# Nanobody substitutions against a nucleotidyltransferase domain-containing protein

Our target is a nucleotidyltransferase domain-containing protein from Pseudomonadota.

Target sequence: MLKPEVIQEAVRRIVAAAQSPSRVILFGSYARGEAREDSDLDLMVIEDEVADIGEEMIRLQDAIGWLGVDVDVLVYSEAEYEKRKSWCSTPVFWAMREGKVLYEHPL

Starting nanobody, numbered sequentially along the chain: QVQLQESGGGLVQPGSSLRLSCAASGFKYDYYFDHWVRQAPGKGPEWVSIISQDGTTINYATSVKGRFSISRDNPSKTLYLQMNSLRPEDSAVYYCARYELDLSEDFVPFGSKTYRGQGTQVTVSS

Modelled complex:
């Protein structure tokens, strides 16, 4: 089972590298309490503005590096998150329903 | 009771430096980020900088990179913002803020709280 310190470090690295970090949300098996030793750590990063989501995902994935677990990072702007939260079968829909907020902007 | 208190603001000329301080008390959680945010009259709030509890994770808004430096002194429980090369557009009320999170071993938040001080005025004017 993954230690909380590893998740906290992943969030710290995301906050350091993201261009405009708004929220970091844990989702997937860790958020449901169903994670196993081989489970990926699924994180959604919501940013105020993102010029190129694909480039930002790669940049954040690289900034996290290896923490002893595979980390999957999905990136959305606030606008894209709002647009997709009603689309069933999207990661945004499931993050909205089951996600655990690990960081939130004080604004 | 959690308290944040900013100080160090004032009226200065363009190009000047100021150092803001934020004294913190009453916090208990192990997982938090400290922030400086600012708000100019008639505008929405703008984040300025972020620092993790151990001081190793730092980020800045693009508008202040290279001019501002966030730091903390954990023994004195004090957050700082060193502001150099100040410009008129930096004029605002500056707030320190903290996001705290308490997590279980299963990564379930027991509580999350955001705190903000009352602010300190910075005015950059000739």
């Amino acid at each position: 089972m993954l230690k909380p310190e590893v998740i906290q470090e992943a969030v710290r690295r995301i906050v350091a590298a993201a261009q405009s970090p708004s929220r970091v949300i844990l989702f997937g098996s860790y958020a449901r309490g169903e994670a196993r030793e081989d489970s990926d750590l699924d994180l959604m990063v919501i940013e105020d503005e993102v010029a190129d989501i694909g480039e930002e995902m790669i940049r954040l994935q690289d900034a996290i590096g290896w923490l002893g677990v595979d980390v999957d990072v999905l990136v959305y702007s606030e606008a894209e998150y709002e647009k997709r939260k009603s689309w069933c079968s999207t990661p945004v829909f499931w993050a909205m329903r089951e996600g655990k907020v690990l960081y939130e902007h004080p604004l | 009771q959690v308290q944040l208190q900013e100080s160090g603001g004032g009226l200065v000329q363009p190009g000047s430096s100021l150092r803001l301080s934020c004294a913190a008390s009453g916090f208990k959680y192990d997982y938090y980020f400290d922030h400086w945010v600012r708000q100019a009259p008639g505008k929405g709030p703008e984040w300025v900088s972020i620092i993790s509890q151990d001081g190793t994770t730092i980020n800045y808004a693009t508008s202040v990179k290279g001019r501002f430096s966030i730091s903390r002194d954990n023994p004195s429980k004090t957050l700082y913002l060193q502001m150099n090369s100040l410009r008129p557009e930096d004029s605002a009320v500056y707030y320190c803020a903290r996001y705290e999170l308490d997590l279980s071993e299963d990564f379930v938040p027991f509580g999350s709280k955001t705190y903000r001080g009352q602010g300190t005025q910075v005015t950059v004017s000739s």

Every structure and effect you will meet here comes from computational prediction, with nothing measured.

## L101F + D106P + F107V

Let's begin in the binder's CDR3. L101 rests on target L102, D106 has no regular partner, and F107 sits among target L2, P4, I7, L26 and Y30. Changing all three is expected to reduce affinity greatly, and the variant cannot be placed reliably on the target. Valine probably underfills the ring's hydrophobic site, though the other substitutions may share the blame.

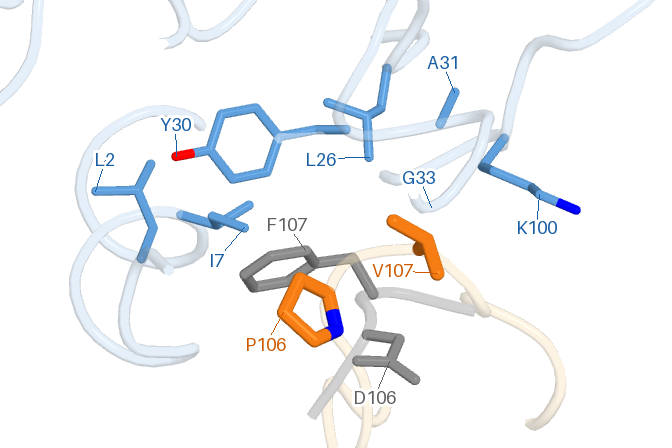
Binder F107V and D106P near target L2, I7, L26, Y30 and K100, with old side chains gray, new ones orange and target residues blue. Each close-up shows one of several predicted models, with close polar atoms joined by dashes; the text counts only contacts that most of the models share.

## Y31L + N59Y

The starting design remains our template, the best design so far. Its CDR1 residue Y31 touches target Q8, while N59 in CDR2 hydrogen-bonds to the backbone of target V15, A16 and A18. We expect this pair to reduce affinity sharply. No convincing complex emerges, perhaps because tyrosine cannot reproduce the bonds of asparagine's compact amide.

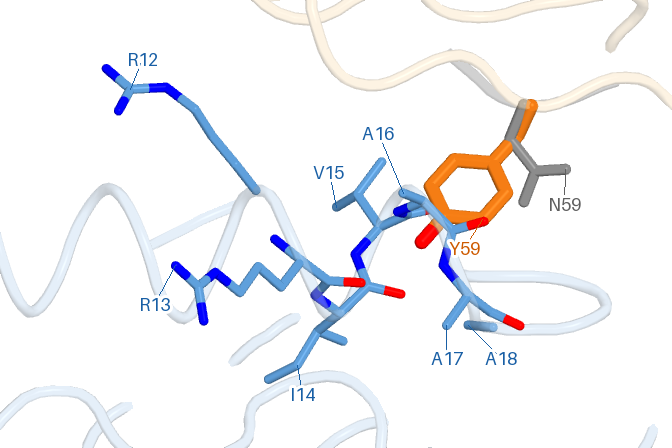
Binder N59Y overlaid on the template's pose, beside target V15, A16 and A18.

## Y99G

Now take binder Y99, which lies in CDR3 against the target strand formed by L102, Y103 and E104. Glycine here is expected to reduce affinity by a wide margin, and the binding arrangement becomes uncertain. Removing the side chain presumably uncovers the strand and may also loosen the loop.

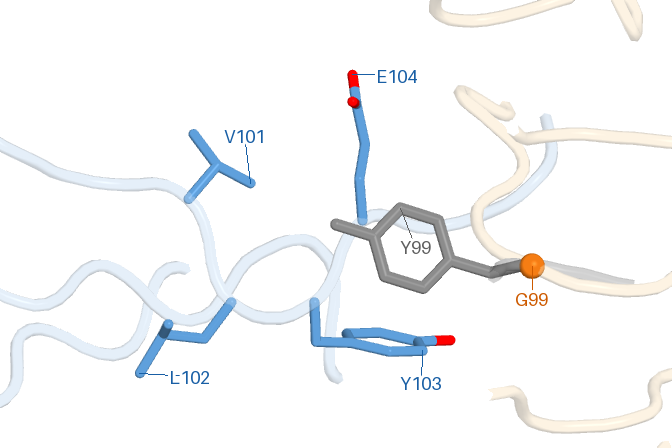
Binder Y99G overlaid on the template's pose, along target V101 to E104.

## Y31T + F33I

In CDR1, binder Y31 meets target Q8, and F33 spans target V11, R12 and V15 on a helix and Y103 on the strand. Replacing both rings brings a large expected reduction in affinity. We have no dependable structure, but smaller, branched side chains plausibly leave gaps against the helix.

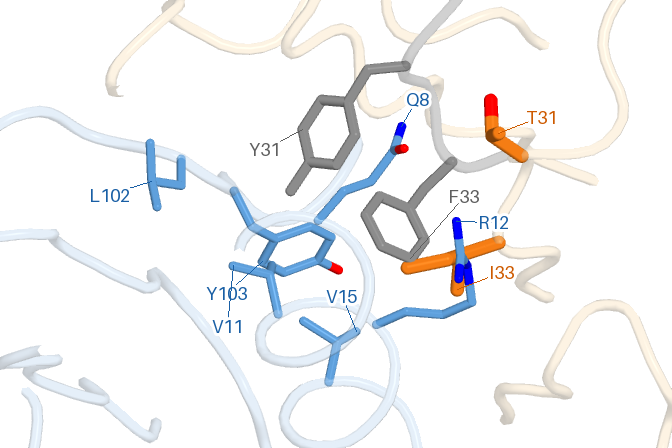
Binder Y31T and F33I with target Q8, V11, R12, V15 and Y103.

## F107Q

Here we change only binder F107, the ring surrounded by target L2, P4, I7, L26 and Y30. Glutamine is expected to reduce affinity severely, leaving no clear docking position. Those neighbors are largely nonpolar, so an amide would probably give up its water and get little in return.

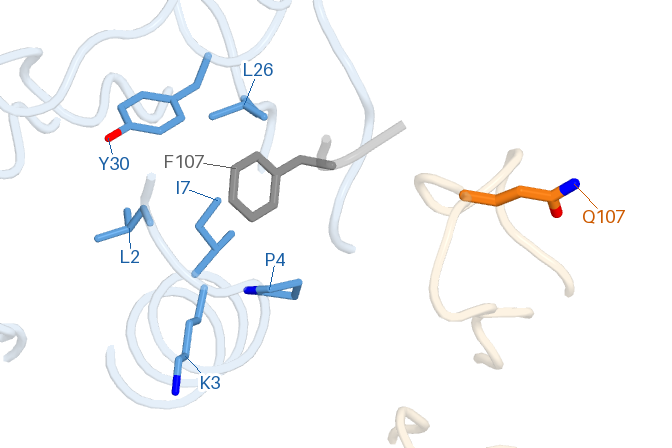
Binder F107Q overlaid on the template's pose, among target L2, P4, I7, L26 and Y30.

## N59Y

What does N59Y do alone? Recall that binder N59 bonds to the target backbone at V15, A16 and A18, where the helix ends. The substitution is expected to reduce affinity greatly, even with binder Y31 intact, and again the complex is unresolved. I read this as a site that suits a short hydrogen-bonding group and has trouble accommodating a ring.

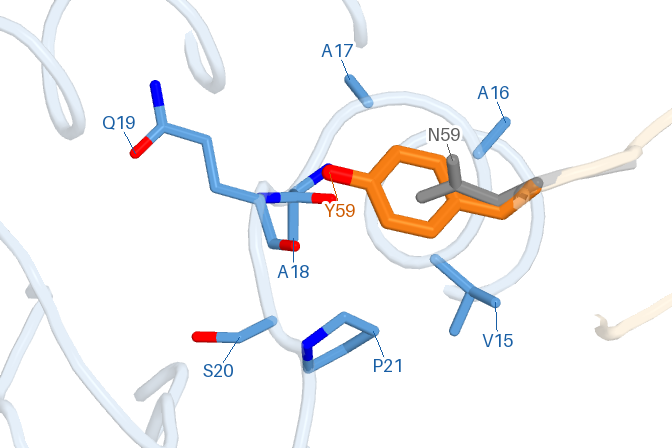
Binder N59Y overlaid on the template's pose, beside target V15 through P21.

## Y99R

We return to binder Y99, on target L102, Y103 and E104, this time with arginine. Affinity is expected to fall steeply. You might imagine a salt bridge to target E104, but there is no trustworthy pose to support one. A flexible, charged chain seems a poor replacement for the flat ring.

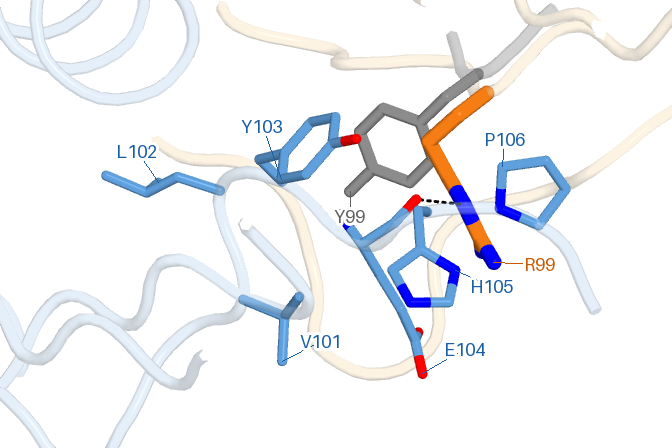
Binder Y99R beside target V101 through P106.

## H35Y + T57E + F107Y

This variant alters every CDR. Binder H35 hydrogen-bonds to target Y103 and touches P106, binder T57 meets target R12 and A16, and binder F107 occupies its nonpolar site. Together, the substitutions are expected to reduce affinity drastically. The binder finds no settled position. Either tyrosine could crowd its surroundings, but we cannot separate that from the new charge.

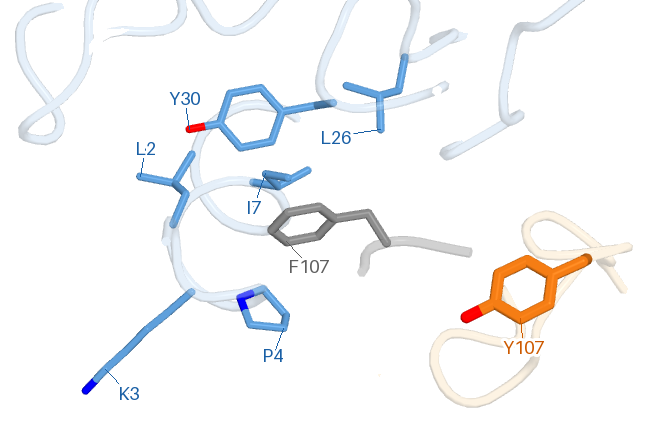
Binder F107Y overlaid on the template's pose, among target L2, P4, I7, L26 and Y30.

## K28T + Y31F + D102N

Of these binder residues, only Y31 regularly touches the target, at Q8. K28 in CDR1 and D102 in CDR3 have no lasting partner. The combination is expected to enhance affinity, and all three substitutions enter the template.

None of the new side chains makes a steady contact, although binder L103 now reaches target P4. The loops may have shifted, but the contacts don't tell us which substitution matters.

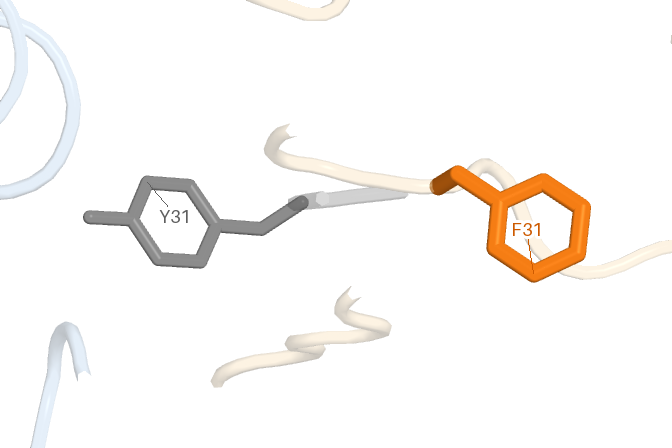
Binder Y31F, with the old binder overlaid on the new pose and no target residue close enough to draw.

## D54Y + L101E

In the updated template, CDR2 residue D54 forms a salt bridge with target R12 while sitting near the like-charged target E9. Binder L101 touches target L102. These substitutions are expected to reduce affinity heavily, and no reliable complex is predicted. Losing the charge pair could hurt, as could putting a carboxylate against leucine.

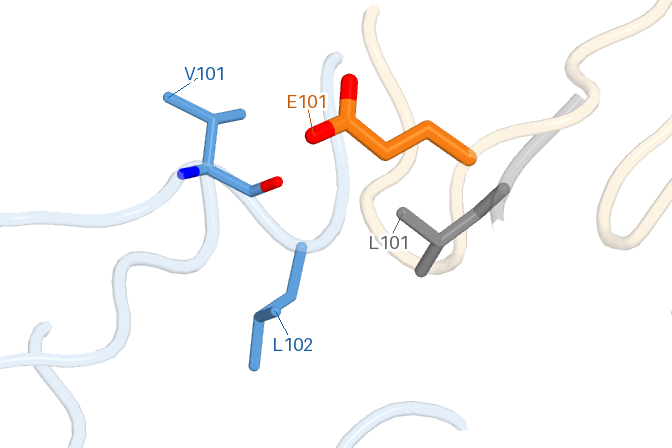
Binder L101E overlaid on the template's pose, beside target V101 and L102.

## T57V + V108S

Binder T57 in CDR2 now rests on target A16, and V108 in CDR3 only grazes target K100. We expect this pair to enhance affinity, so both are carried forward.

Binder V57 contacts target R12, V15 and A16. Target K100 gains hydrogen bonds from binder S108 and the backbone of binder D106, while binder F31 replaces S52 against target R12. A polar partner for lysine makes chemical sense, though either substitution could contribute.

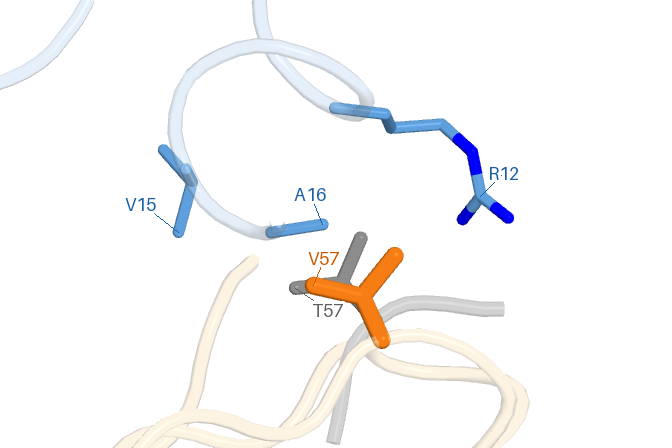
Binder T57V beside target R12, V15 and A16.

## F33T

Next comes a single substitution at binder F33, which still covers target V11, R12, V15 and Y103. A large reduction in affinity is expected, and the variant has no well-defined placement. Threonine is probably too short and too polar to span this patch between helix and strand.

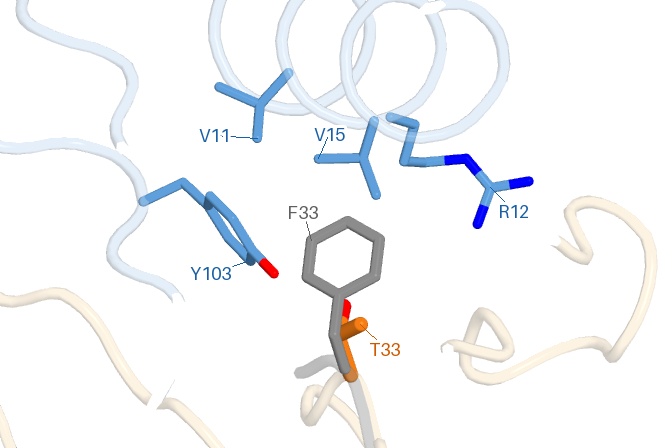
Binder F33T overlaid on the template's pose, with target V11, R12, V15 and Y103.

## Y99R on the current template

The template has changed since we first saw this substitution, but binder Y99 still lies along target L102, Y103 and E104. Once more, arginine is expected to reduce affinity greatly.

This time we can inspect the contacts. Binder R99 touches target E104 and hydrogen-bonds to its backbone, but leaves L102 and Y103. Elsewhere, binder I50 gains target Y103 and binder W47 loses target P21. The new bond apparently cannot repay the lost ring packing.

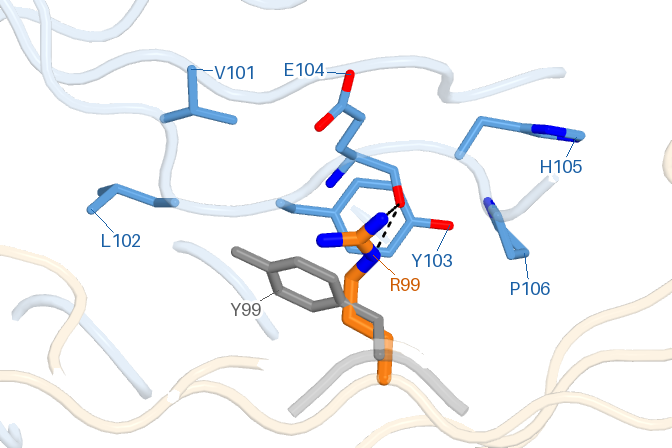
Binder Y99R along target V101 through P106.

## S52R + Y99L + S108T

Binder S52 in CDR2 just brushes target R12, binder Y99 covers the strand, and binder S108 bonds to target K100. This trio is expected to reduce affinity sharply.

Binder T108 keeps the hydrogen bond, but L99 reaches only target Y103. Binder R52 puts a positive charge against target R12, which loses its contacts with binder D54 and F31, and binder F33 slips off target V15. Repulsion and thinner packing are both plausible causes.

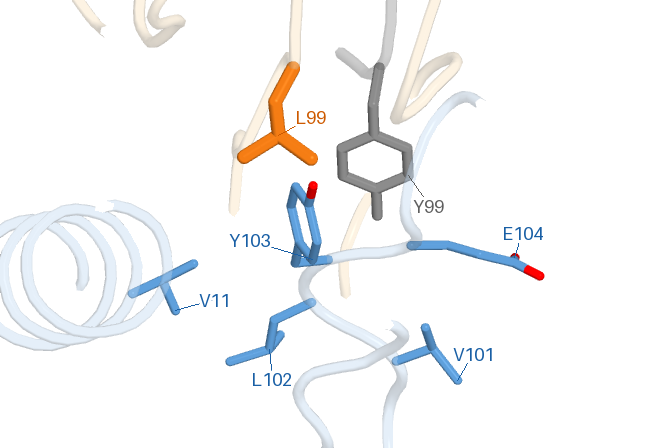
Binder Y99L with target V11, L102, Y103 and E104.

## F33I + H35Q + D54Q

Here binder F33 bridges helix and strand, H35 bonds to target Y103 and touches target H105 and P106, and binder D54 pairs with target R12. With all three replaced, expected affinity is much reduced.

Binder I33 retains only target R12. Binder Q35 preserves the bond to target Y103 but loses the other neighbors, and binder Q54 has no steady partner. Keeping that hydrogen bond seems insufficient when packing and a salt bridge disappear.

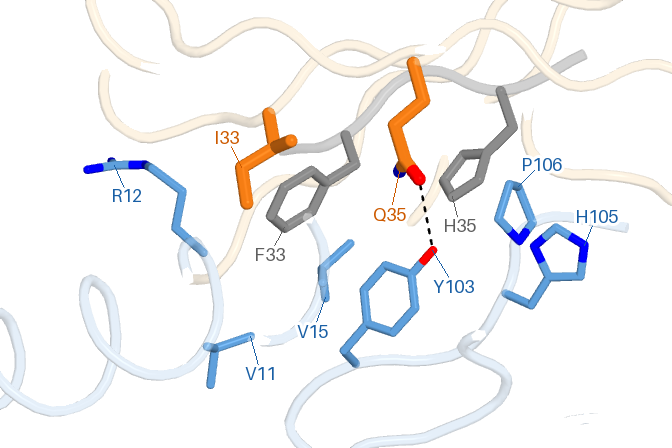
Binder F33I and H35Q with target V11, R12, V15, Y103, H105 and P106.

## F33L + S108G + P109A

Now leucine takes binder F33's place between helix and strand, and we also change S108 and P109, which both contact target K100. The variant is expected to reduce affinity, though less severely than the previous one.

Binder L33 holds target V15 and Y103 but misses V11 and R12. Binder G108 and A109 let go of target K100, although binder F110 moves against it. The binder's D54 salt bridge and D106 backbone bond also vanish, so the cost may be spread across both regions.

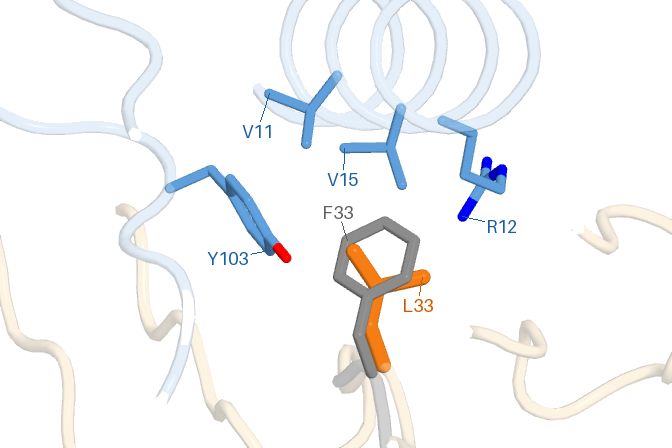
Binder F33L beside target V11, R12, V15 and Y103.

## F31Y + S108Q

In this template, binder F31 touches target Q8, V11 and R12, and binder S108 bonds to target K100. Restoring tyrosine while introducing glutamine is expected to reduce affinity.

Binder Y31 gains a hydrogen bond to target R12 but loses V11. Binder Q108 touches target K100 without bonding, and binder E105 leaves target P4. Glutamine may be too long for serine's geometry, although the added hydroxyl at 31 could also matter.

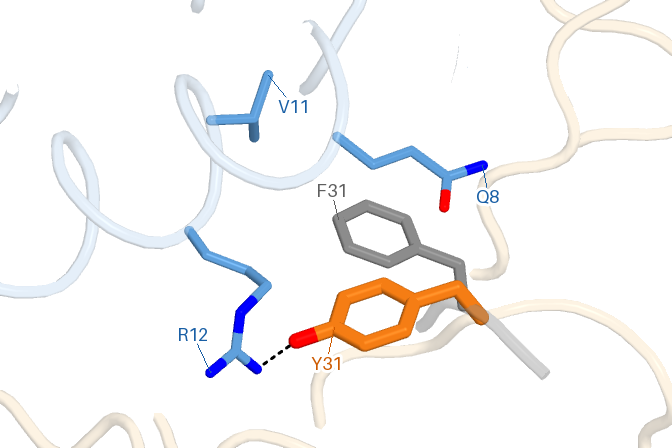
Binder F31Y beside target Q8, V11 and R12.

## I50L + Y99L

Binder I50 in CDR2 touches target V15 and H105, while binder Y99 spans target L102 to E104. We expect the two leucines to reduce affinity.

Binder L50 keeps only target V15, and binder L99 only target Y103, though binder L101 adds a backbone hydrogen bond to target Q8. Both replacements are hydrophobic, which suggests that shape and reach count too.

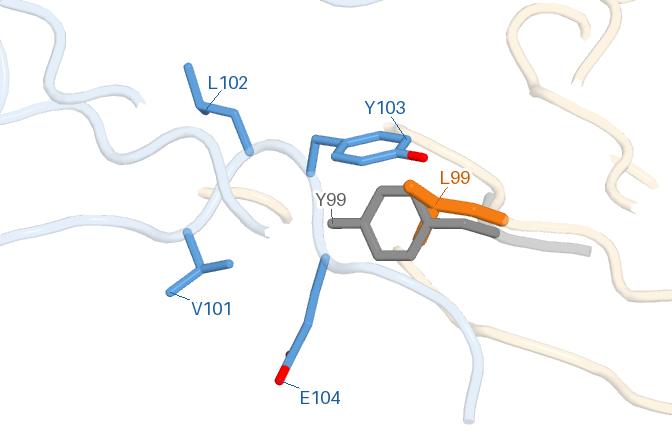
Binder Y99L along target V101 to E104.

## V57A

Binder V57 lies against the target helix at R12, V15 and A16. Trimming it to alanine is expected to enhance affinity, and the substitution joins the template.

Binder A57 touches only target R12, which regains binder S52 and loses a hydrogen bond from binder T56. Binder N59 now rests on target A16. Perhaps the smaller side chain lets its CDR2 neighbors settle against the helix.

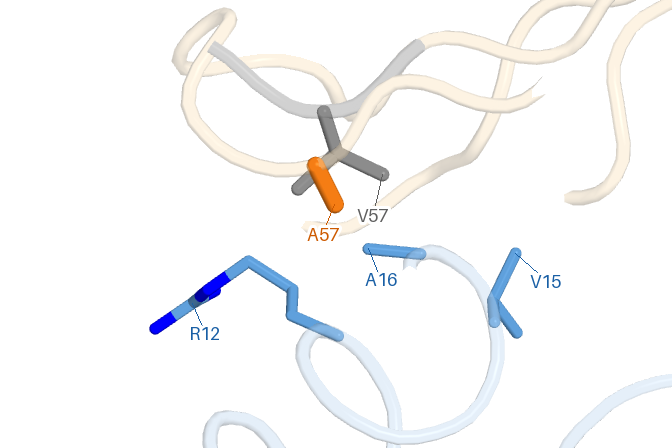
Binder V57A beside target R12, V15 and A16.

## K28T + Y31F + T57A + D102N + V108S

That gives us the best design of the series. Together, its five substitutions are expected to enhance affinity greatly over the start.

Final sequence: QVQLQESGGGLVQPGSSLRLSCAASGFTYDFYFDHWVRQAPGKGPEWVSIISQDGTAINYATSVKGRFSISRDNPSKTLYLQMNSLRPEDSAVYYCARYELNLSEDFSPFGSKTYRGQGTQVTVSS

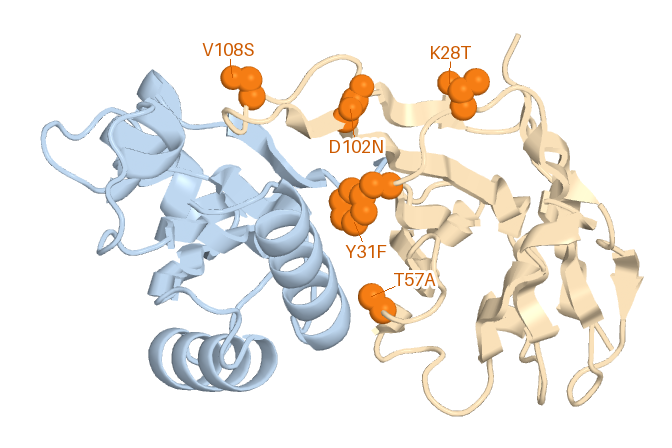
The whole final complex, with the target pale blue, the binder pale orange and side chains that differ from the start as orange spheres.

So what does this target want? The predictions favor three aromatic anchors on the binder: F33 between the target's helix and Y103, Y99 along its strand, and F107 in the nonpolar site around target I7 and L26. They also favor the compact amide of binder N59 at the helix end. Each of these positions has a single substitution behind it, as does the preference for alanine over valine at 57.

With less certainty, because the substitutions come in groups, they favor binder F31 against the helix, H35 bonding to target Y103, an acidic binder D54 facing target R12, a nonpolar binder L101 beside target L102, and a small hydroxyl at binder 108 for target K100.

For predicted affinity, then, avoid shrinking the aromatic anchors or trading them for polar chains, avoid a bulky ring at binder 59, and be wary of positive charge beside target R12.